# Changing a nanobody against a DUF2513 protein

The surface covered here is a largely helical patch, with adjoining loops, on a DUF2513 domain-containing protein from Hyphomicrobiales. The binder is a 121-residue nanobody. All structures, gains, losses and ties are computed estimates, not measurements.

Target: MDLIRELMLKLEAIPLRAGGIFHLEPEDSEISVPGYDADAIAYHLSLINDAGLIDDGGIRPMVGIGFRGFTWEGHDFIDSVRDPEIWKRTSVAVKEVGGFTLDLVKSLAKGFIKKQIEQHTGVQLDL

Starting nanobody: QVQLVESGGGLVQAGGSLRLSCAASGYIDSFRYVGWFRQAPGKEREGVAAMVLVNGQLLYADSVKGRFTISRDKGKNTVYLQMDSLKPEDTATYYCAAFDRLFDLSGYAQWGQGTQVTVSS

In silico complex, binder last:
Amino acid sequence: MDLIRELMLKLEAIPLRAGGIFHLEPEDSEISVPGYDADAIAYHLSLINDAGLIDDGGIRPMVGIGFRGFTWEGHDFIDSVRDPEIWKRTSVAVKEVGGFTLDLVKSLAKGFIKKQIEQHTGVQLDL
Amino acid sequence: QVQLVESGGGLVQAGGSLRLSCAASGYIDSFRYVGWFRQAPGKEREGVAAMVLVNGQLLYADSVKGRFTISRDKGKNTVYLQMDSLKPEDTATYYCAAFDRLFDLSGYAQWGQGTQVTVSS
């Protein structure tokens, strides 16, 4: 699940042109993640797309994915897990629960963000 | 500090149209998003439409996709929400906001005061 986050961070860094759709292949340097081969990247890109986190622009290539930005759900997810300290705490909590879904990861990350903000400001939030 | 002022709300019959305006009095491009939320009585505030400020990508809630259009006039520092084919379910107070996370952290977004939209059947 570290790979899903790392891939979404790589995707976020791609400079998008208005109306443009990128065709991304697992071997592309823009989405290369150390420690993962092209097969692992291809599989996790398909998971991200099937989860509805990216807008593929309606392109269904035989190899790779189309990419023209994140969906609302994709933005919501990466905003929850982008901070490395939030991600560290979330990953530990996910392992303690013994289960893993993107919804669980997102909910835990939002909880840690709320706690972090309350500790820094003294303001109680309702997420 | 950014100030946001909504206008353009009102009473309209179902099937009608309204255009909301959000005038900003400061620099909003330091935020990741600008957009519109709404809250009906007794319900949680929900996202309606947003613009990703770095690249202009437009985001819509499923319930409004195809009916609502968000746009921006950079020269006027103003964000618009064109609402077409309005339904009674769209009745709510509509808020403009500038924010860095798409999910609501009420105490840390820059919000306007809201404008009421009422859609009669």

Numbering runs sequentially along each chain rather than following an antibody scheme. Every change is in the binder, and each mutant is compared with the parent sequence, the best design up to that point.

## F103W/D104R

In CDR3, F103 rests against the target's D79, S80, K110 and I113, while D104 has no lasting contact. Does F103W/D104R help or hurt?

It is predicted to hurt, and the mutant cannot be placed reliably. The larger ring may fit poorly, or the charge reversal may disturb the loop.

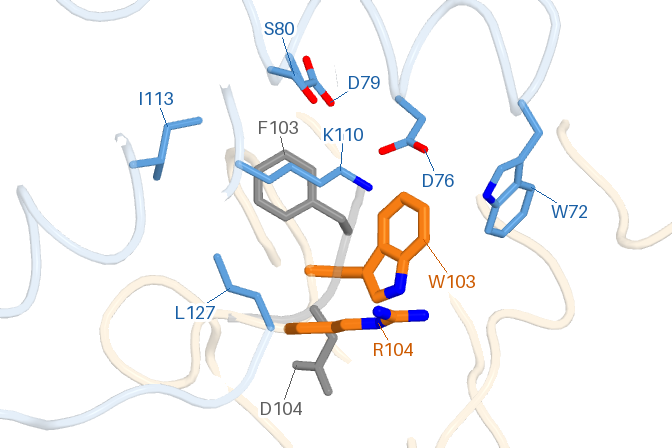
F103W/D104R is overlaid on the parent's pose near target D79, S80, K110 and I113, with old side chains gray, new ones orange and target residues blue. These views use one predicted model apiece and draw its polar contacts as dashes; the text follows the consensus of the predictions, so the two can differ.

## L59F/D100S/Y108K

L59 in CDR2 lies against target W72 and H75. In CDR3, D100 grazes target D79 and Y108 meets target I117. Does L59F/D100S/Y108K compromise recognition?

Yes, predicted recognition suffers badly, leaving no dependable binding geometry. Phenylalanine might crowd the target's rings, and lysine is a poor partner for isoleucine, but neither is tested alone.

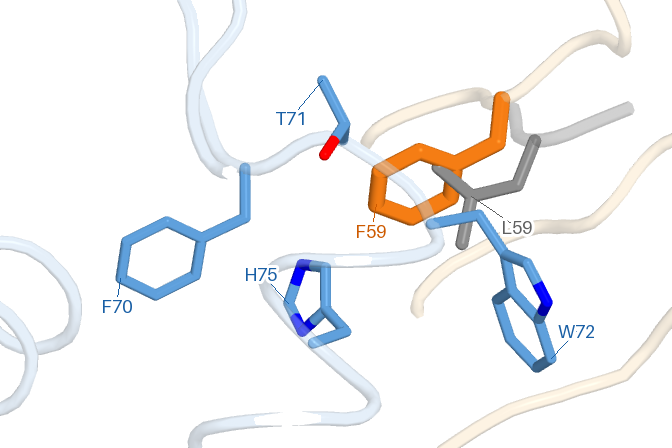
L59F is shown with target F70, T71, W72 and H75.

## R101M/L102I

In CDR3, R101 leans on target D79, while L102 touches target W72 and hydrogen-bonds to D79 through its backbone. How does R101M/L102I affect the bound state?

The modelled bound state is stabilised, and this mutant becomes the parent sequence. M101 contacts target W72, H75, D76 and D79 and takes over the backbone bond, while I102 sits against D79 and S80. The binder's L105 gains target K110, though both L105 and Y108 leave target I117. The loop seems to reseat itself, perhaps because flexible, uncharged methionine fits well beside the aromatic rings.

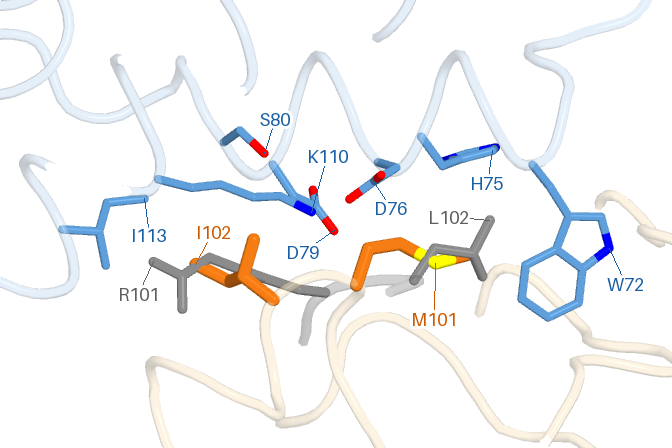
R101M/L102I is shown near target W72, H75, D76, D79 and S80, with the old binder overlaid on the new pose.

## R32N/N55L

R32 in CDR1 forms a salt bridge with target E12 and lies against R82 despite their like charges. N55 in CDR2 brushes target L16. Is R32N/N55L a help or a hindrance?

The prediction is a severe hindrance, with no trustworthy pose. Asparagine lacks the charge and reach of arginine, which may matter, although N55L could also contribute.

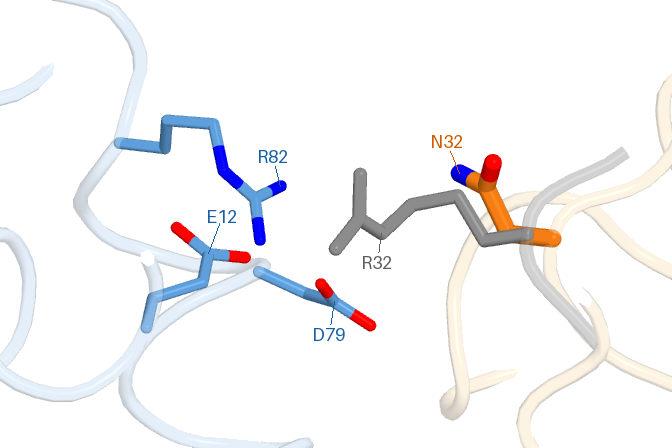
R32N is shown with target E12, D79 and R82.

## V52L/Q57K/L59I

In CDR2, V52 touches target H75, and L59 touches W72 and H75. Q57 lies against target G69 and hydrogen-bonds to H75 and the F70 backbone. Is recognition compromised by V52L/Q57K/L59I?

No, predicted recognition is essentially unaffected, and the parent sequence stays. L52 and I59 preserve the old contacts. K57 instead forms a salt bridge with target D55 and a hydrogen bond to the R68 backbone, but approaches R68's positive charge. The binder's Y108 gains target T121, while its D62 nears the like-charged target E73. Gains and costs may cancel.

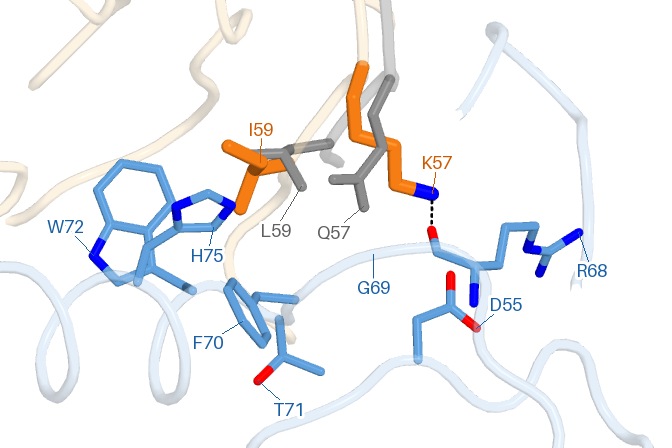
Q57K/L59I is shown with target D55, R68, F70, W72 and H75.

## Y33F/I102S

Y33 in CDR1 nestles against target H75 and D79 and hydrogen-bonds to both. I102 contacts target D79 and S80. What does Y33F/I102S do to the bound state?

It is greatly destabilised in the model, and no credible pose emerges. Phenylalanine lacks tyrosine's hydrogen-bonding hydroxyl and serine offers little hydrophobic bulk, so either loss could be responsible.

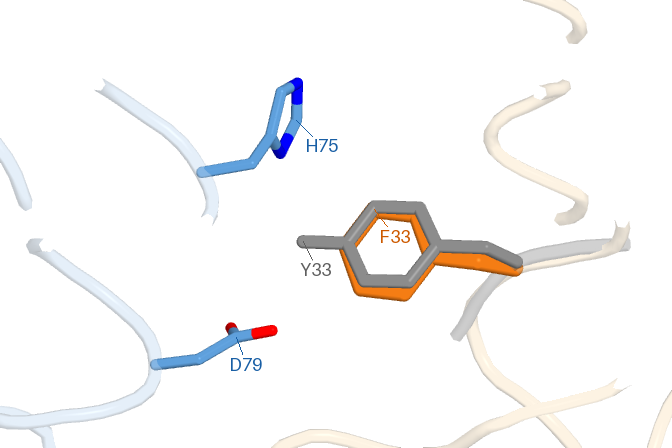
Y33F is overlaid on the parent's pose beside target H75 and D79.

## Y33F/I102V

Y33, the partner of target H75 and D79, again becomes phenylalanine, while I102, beside target D79 and S80, loses just one carbon. Does Y33F/I102V help or hurt?

It is expected to hurt badly, again leaving the placement uncertain. Because valine is such a mild replacement, suspicion falls on the missing hydroxyl, though position 102 could also be very sensitive.

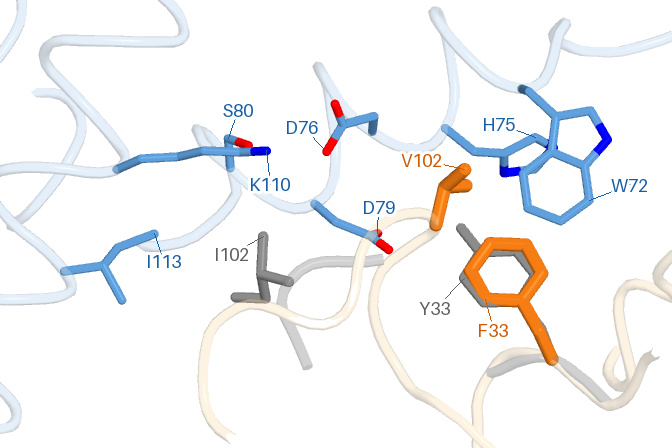
Y33F/I102V is overlaid on the parent's pose near target W72, H75, D79 and S80.

## R32I/N55F/S106Y

R32 pairs with target E12 and touches R82. N55 only skims target L16, as does S106 in CDR3 with target I117. Does R32I/N55F/S106Y compromise recognition?

Yes, computed recognition falls sharply, without a convincing complex. Isoleucine cannot make the salt bridge, and the two added rings may be too large for these edge positions.

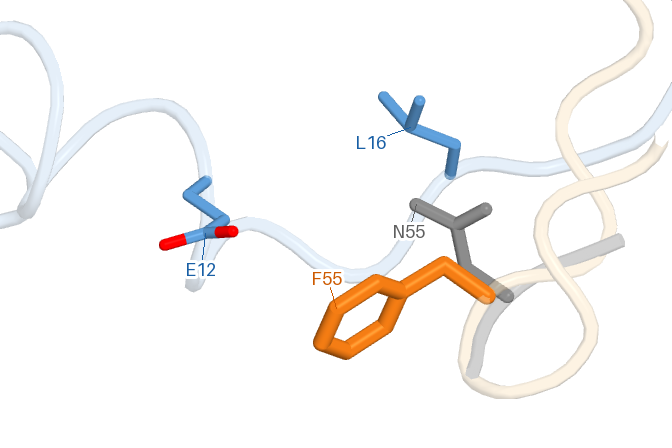
N55F is overlaid on the parent's pose near target E12 and L16.

## R32Y/Y33V

Together, R32 and Y33 link CDR1 to target E12, R82, H75 and D79. How would you characterise the impact of R32Y/Y33V on the bound state?

The prediction is strong destabilisation, with no reliable arrangement of the chains. Removing both the charge at 32 and the ring and hydroxyl at 33 probably leaves CDR1 little grip.

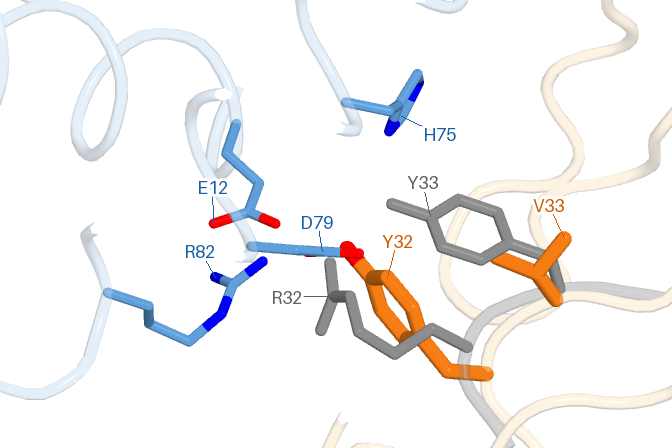
R32Y/Y33V is overlaid on the parent's pose near target E12, H75, D79 and R82.

## Y33N/S106P

Y33 hydrogen-bonds to target H75 and D79, while S106 makes glancing contact with target I117. Does the design gain or lose from Y33N/S106P?

It loses heavily in the prediction, and its position on the target is unresolved. Asparagine can hydrogen-bond but may be too short to replace tyrosine. Proline could also distort CDR3.

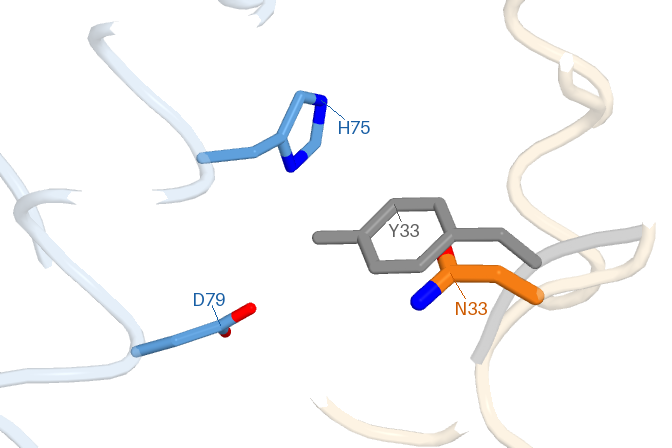
Y33N is shown with target H75 and D79.

## Q57N/F103Y

Q57 engages target G69, F70 and H75, whereas F103 has no persistent contact in the current parent sequence. Does recognition suffer with Q57N/F103Y?

No, predicted recognition is about the same, so neither change is kept. N57 gives up the hydrogen bonds and touches target L16, while Y103 reaches target D76. The binder's L59 gains target T71, and the backbone of framework residue Y60 bonds to target W72. These additions may offset the losses.

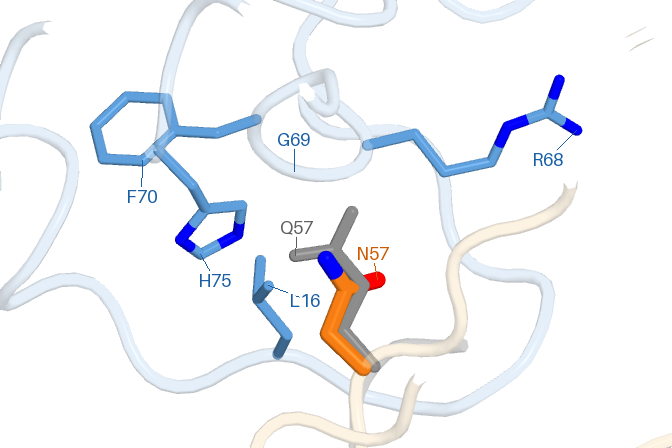
Q57N is shown with target L16, R68, G69, F70 and H75.

## R32P/F99L/I102W

R32 contacts target E12 and R82. In CDR3, F99 rests against target W72, and I102 against D79 and S80. How does the bound state respond to R32P/F99L/I102W?

It is predicted to be much less stable, and no pose can be trusted. Proline removes a charge and constrains the backbone, leucine removes an aromatic contact, and tryptophan may overfill its site. Their effects cannot be separated.

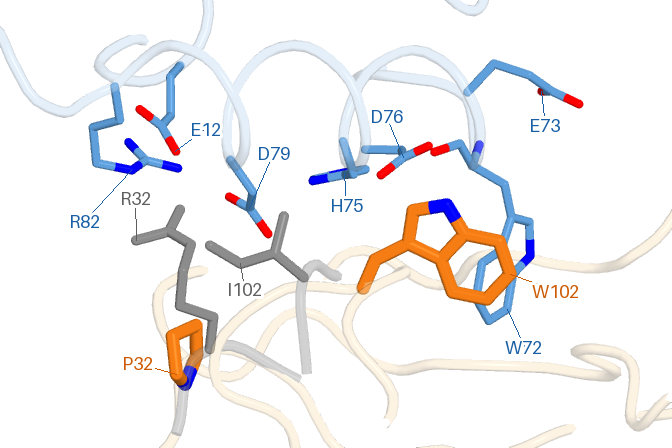
R32P/I102W is overlaid on the parent's pose near target E12, W72, D79 and R82.

## V34I/Q57N/M101N

V34 in CDR1 makes no regular target contact. Q57 meets target G69, F70 and H75, and M101 spans target W72, H75, D76 and D79. Does V34I/Q57N/M101N help or hurt?

It hurts predicted binding. I34 remains out of contact, N57 only brushes target L16 and R68 to F70, and N101 just grazes target D79. The binder's L59 gains target T71, but its L105 loses K110. Since Q57N was tolerated alongside F103Y, losing methionine's broad contact is the likelier cause, though unproven.

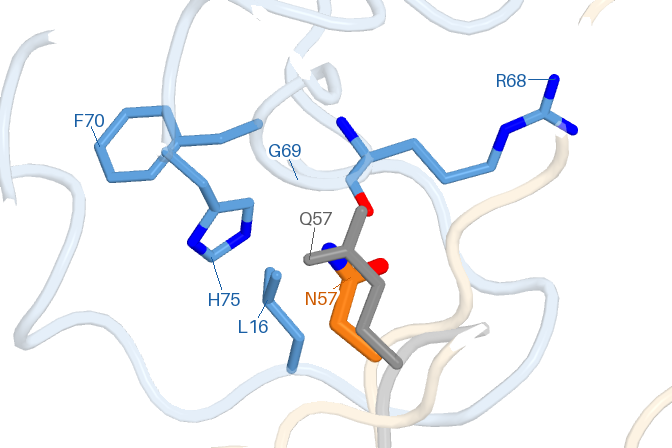
Q57N is shown among target L16, R68, G69, F70 and H75.

## F103R/L105V

F103 lacks a steady partner, while L105, also in CDR3, touches target K110, I113 and L127. Does F103R/L105V compromise recognition?

No, predicted recognition improves, and both changes enter the parent sequence. R103 forms salt bridges with target E73 and D76, despite the nearby positive K106. V105 retains target K110 and I113. The binder's Y60 gains a backbone bond to target W72 as its A50 loses contact there. Putting an idle position to work against an acidic pair plausibly explains the gain, although L105V may share the credit.

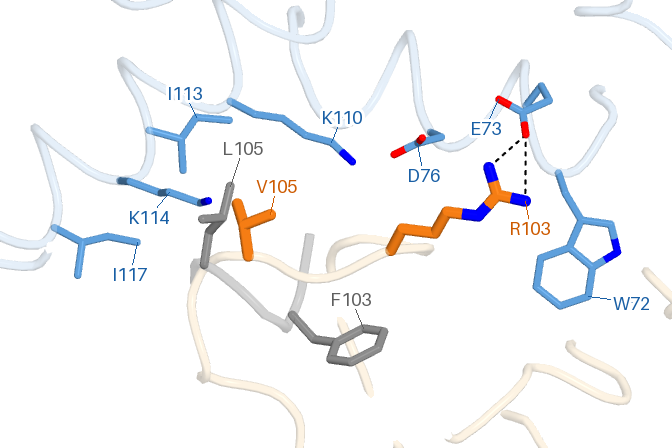
F103R/L105V is shown with target E73, D76, K110 and I113.

## Y33S/R103L

Y33 bonds to target H75 and D79, and R103 pairs with target E73 and D76. What is the impact of Y33S/R103L on the bound state?

The computed bound state is severely destabilised, with no well-defined pose. Serine probably cannot reach as tyrosine does, and leucine cannot form salt bridges, so two polar anchors are likely lost together.

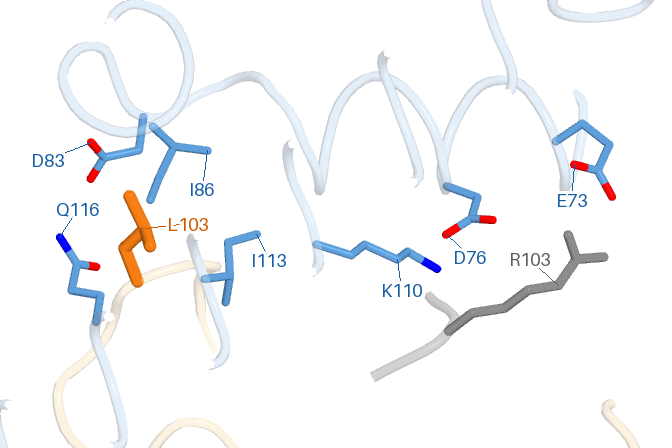
R103L is overlaid on the parent's pose near target E73, D76, K110 and I113.

## V54S/D100V/S106T

V54 in CDR2 has no consistent target contact, while D100 grazes target D79 and S106 grazes target I117. Does V54S/D100V/S106T help or hurt?

It is predicted to help, and all three changes are kept. S54 stays clear of the target, V100 still only skims D79, and T106 settles against I117. The binder's A50 regains target W72 and its R103 makes a backbone-mediated bond with target K110, while its N55 loses L16. Threonine's extra methyl and the removal of a negative charge near D79 may both contribute.

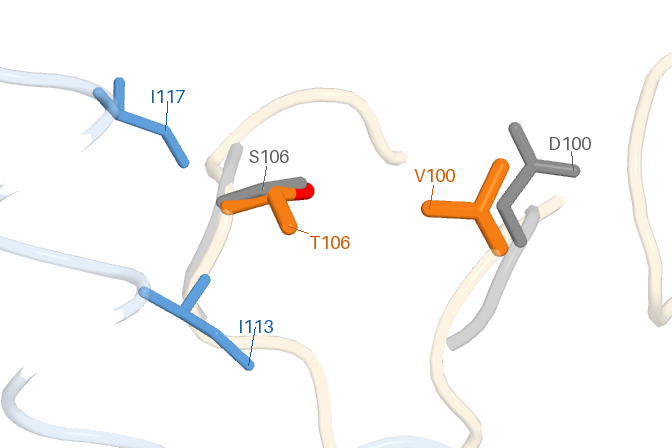
D100V/S106T is shown with target I113 and I117.

## What does this target want from a binder?

The best design overall carries V54S/D100V/R101M/L102I/F103R/L105V/S106T. It is predicted to be far better than the start, with moderate confidence in its interface.

Final nanobody: QVQLVESGGGLVQAGGSLRLSCAASGYIDSFRYVGWFRQAPGKEREGVAAMVLSNGQLLYADSVKGRFTISRDKGKNTVYLQMDSLKPEDTATYYCAAFVMIRDVTGYAQWGQGTQVTVSS

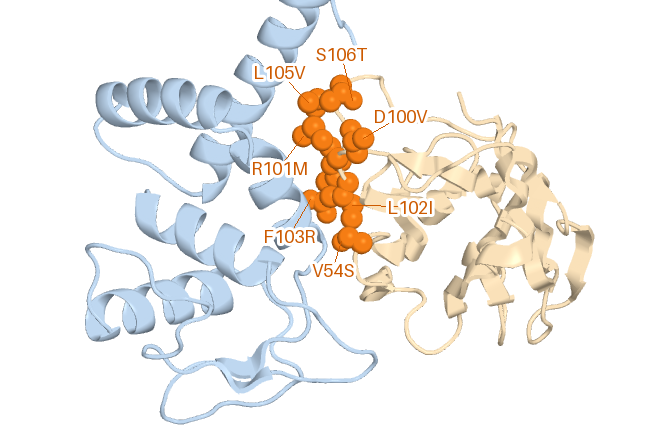
The final complex shows the target in pale blue, the binder in pale orange and side chains that differ from the start as orange spheres.

The predictions favor keeping Y33, whose ring and hydroxyl suit target H75 and D79, and R32, which touches target R82 although its E12 salt bridge is absent from the final model. Every mutant replacing either fares much worse, always with other changes present.

In CDR2, they favor modest hydrophobic side chains at 50, 52 and 59 against target W72 and H75. Q57 supplies hydrogen bonds but appears replaceable.

In CDR3, they favor methionine and isoleucine at 101 and 102. These shift partners in the final model, with M101 against target D79, K110 and I113, and I102 against W72, H75 and D76. Arginine at 103 complements target E73 and D76, while compact V105 and T106 cover the target helix from K110 to I117.

Within the limits of these combined changes, the predictions argue against stripping CDR1 of its polar groups, shortening M101 to asparagine, or adding bulky rings at 55, 59, 102 or 106.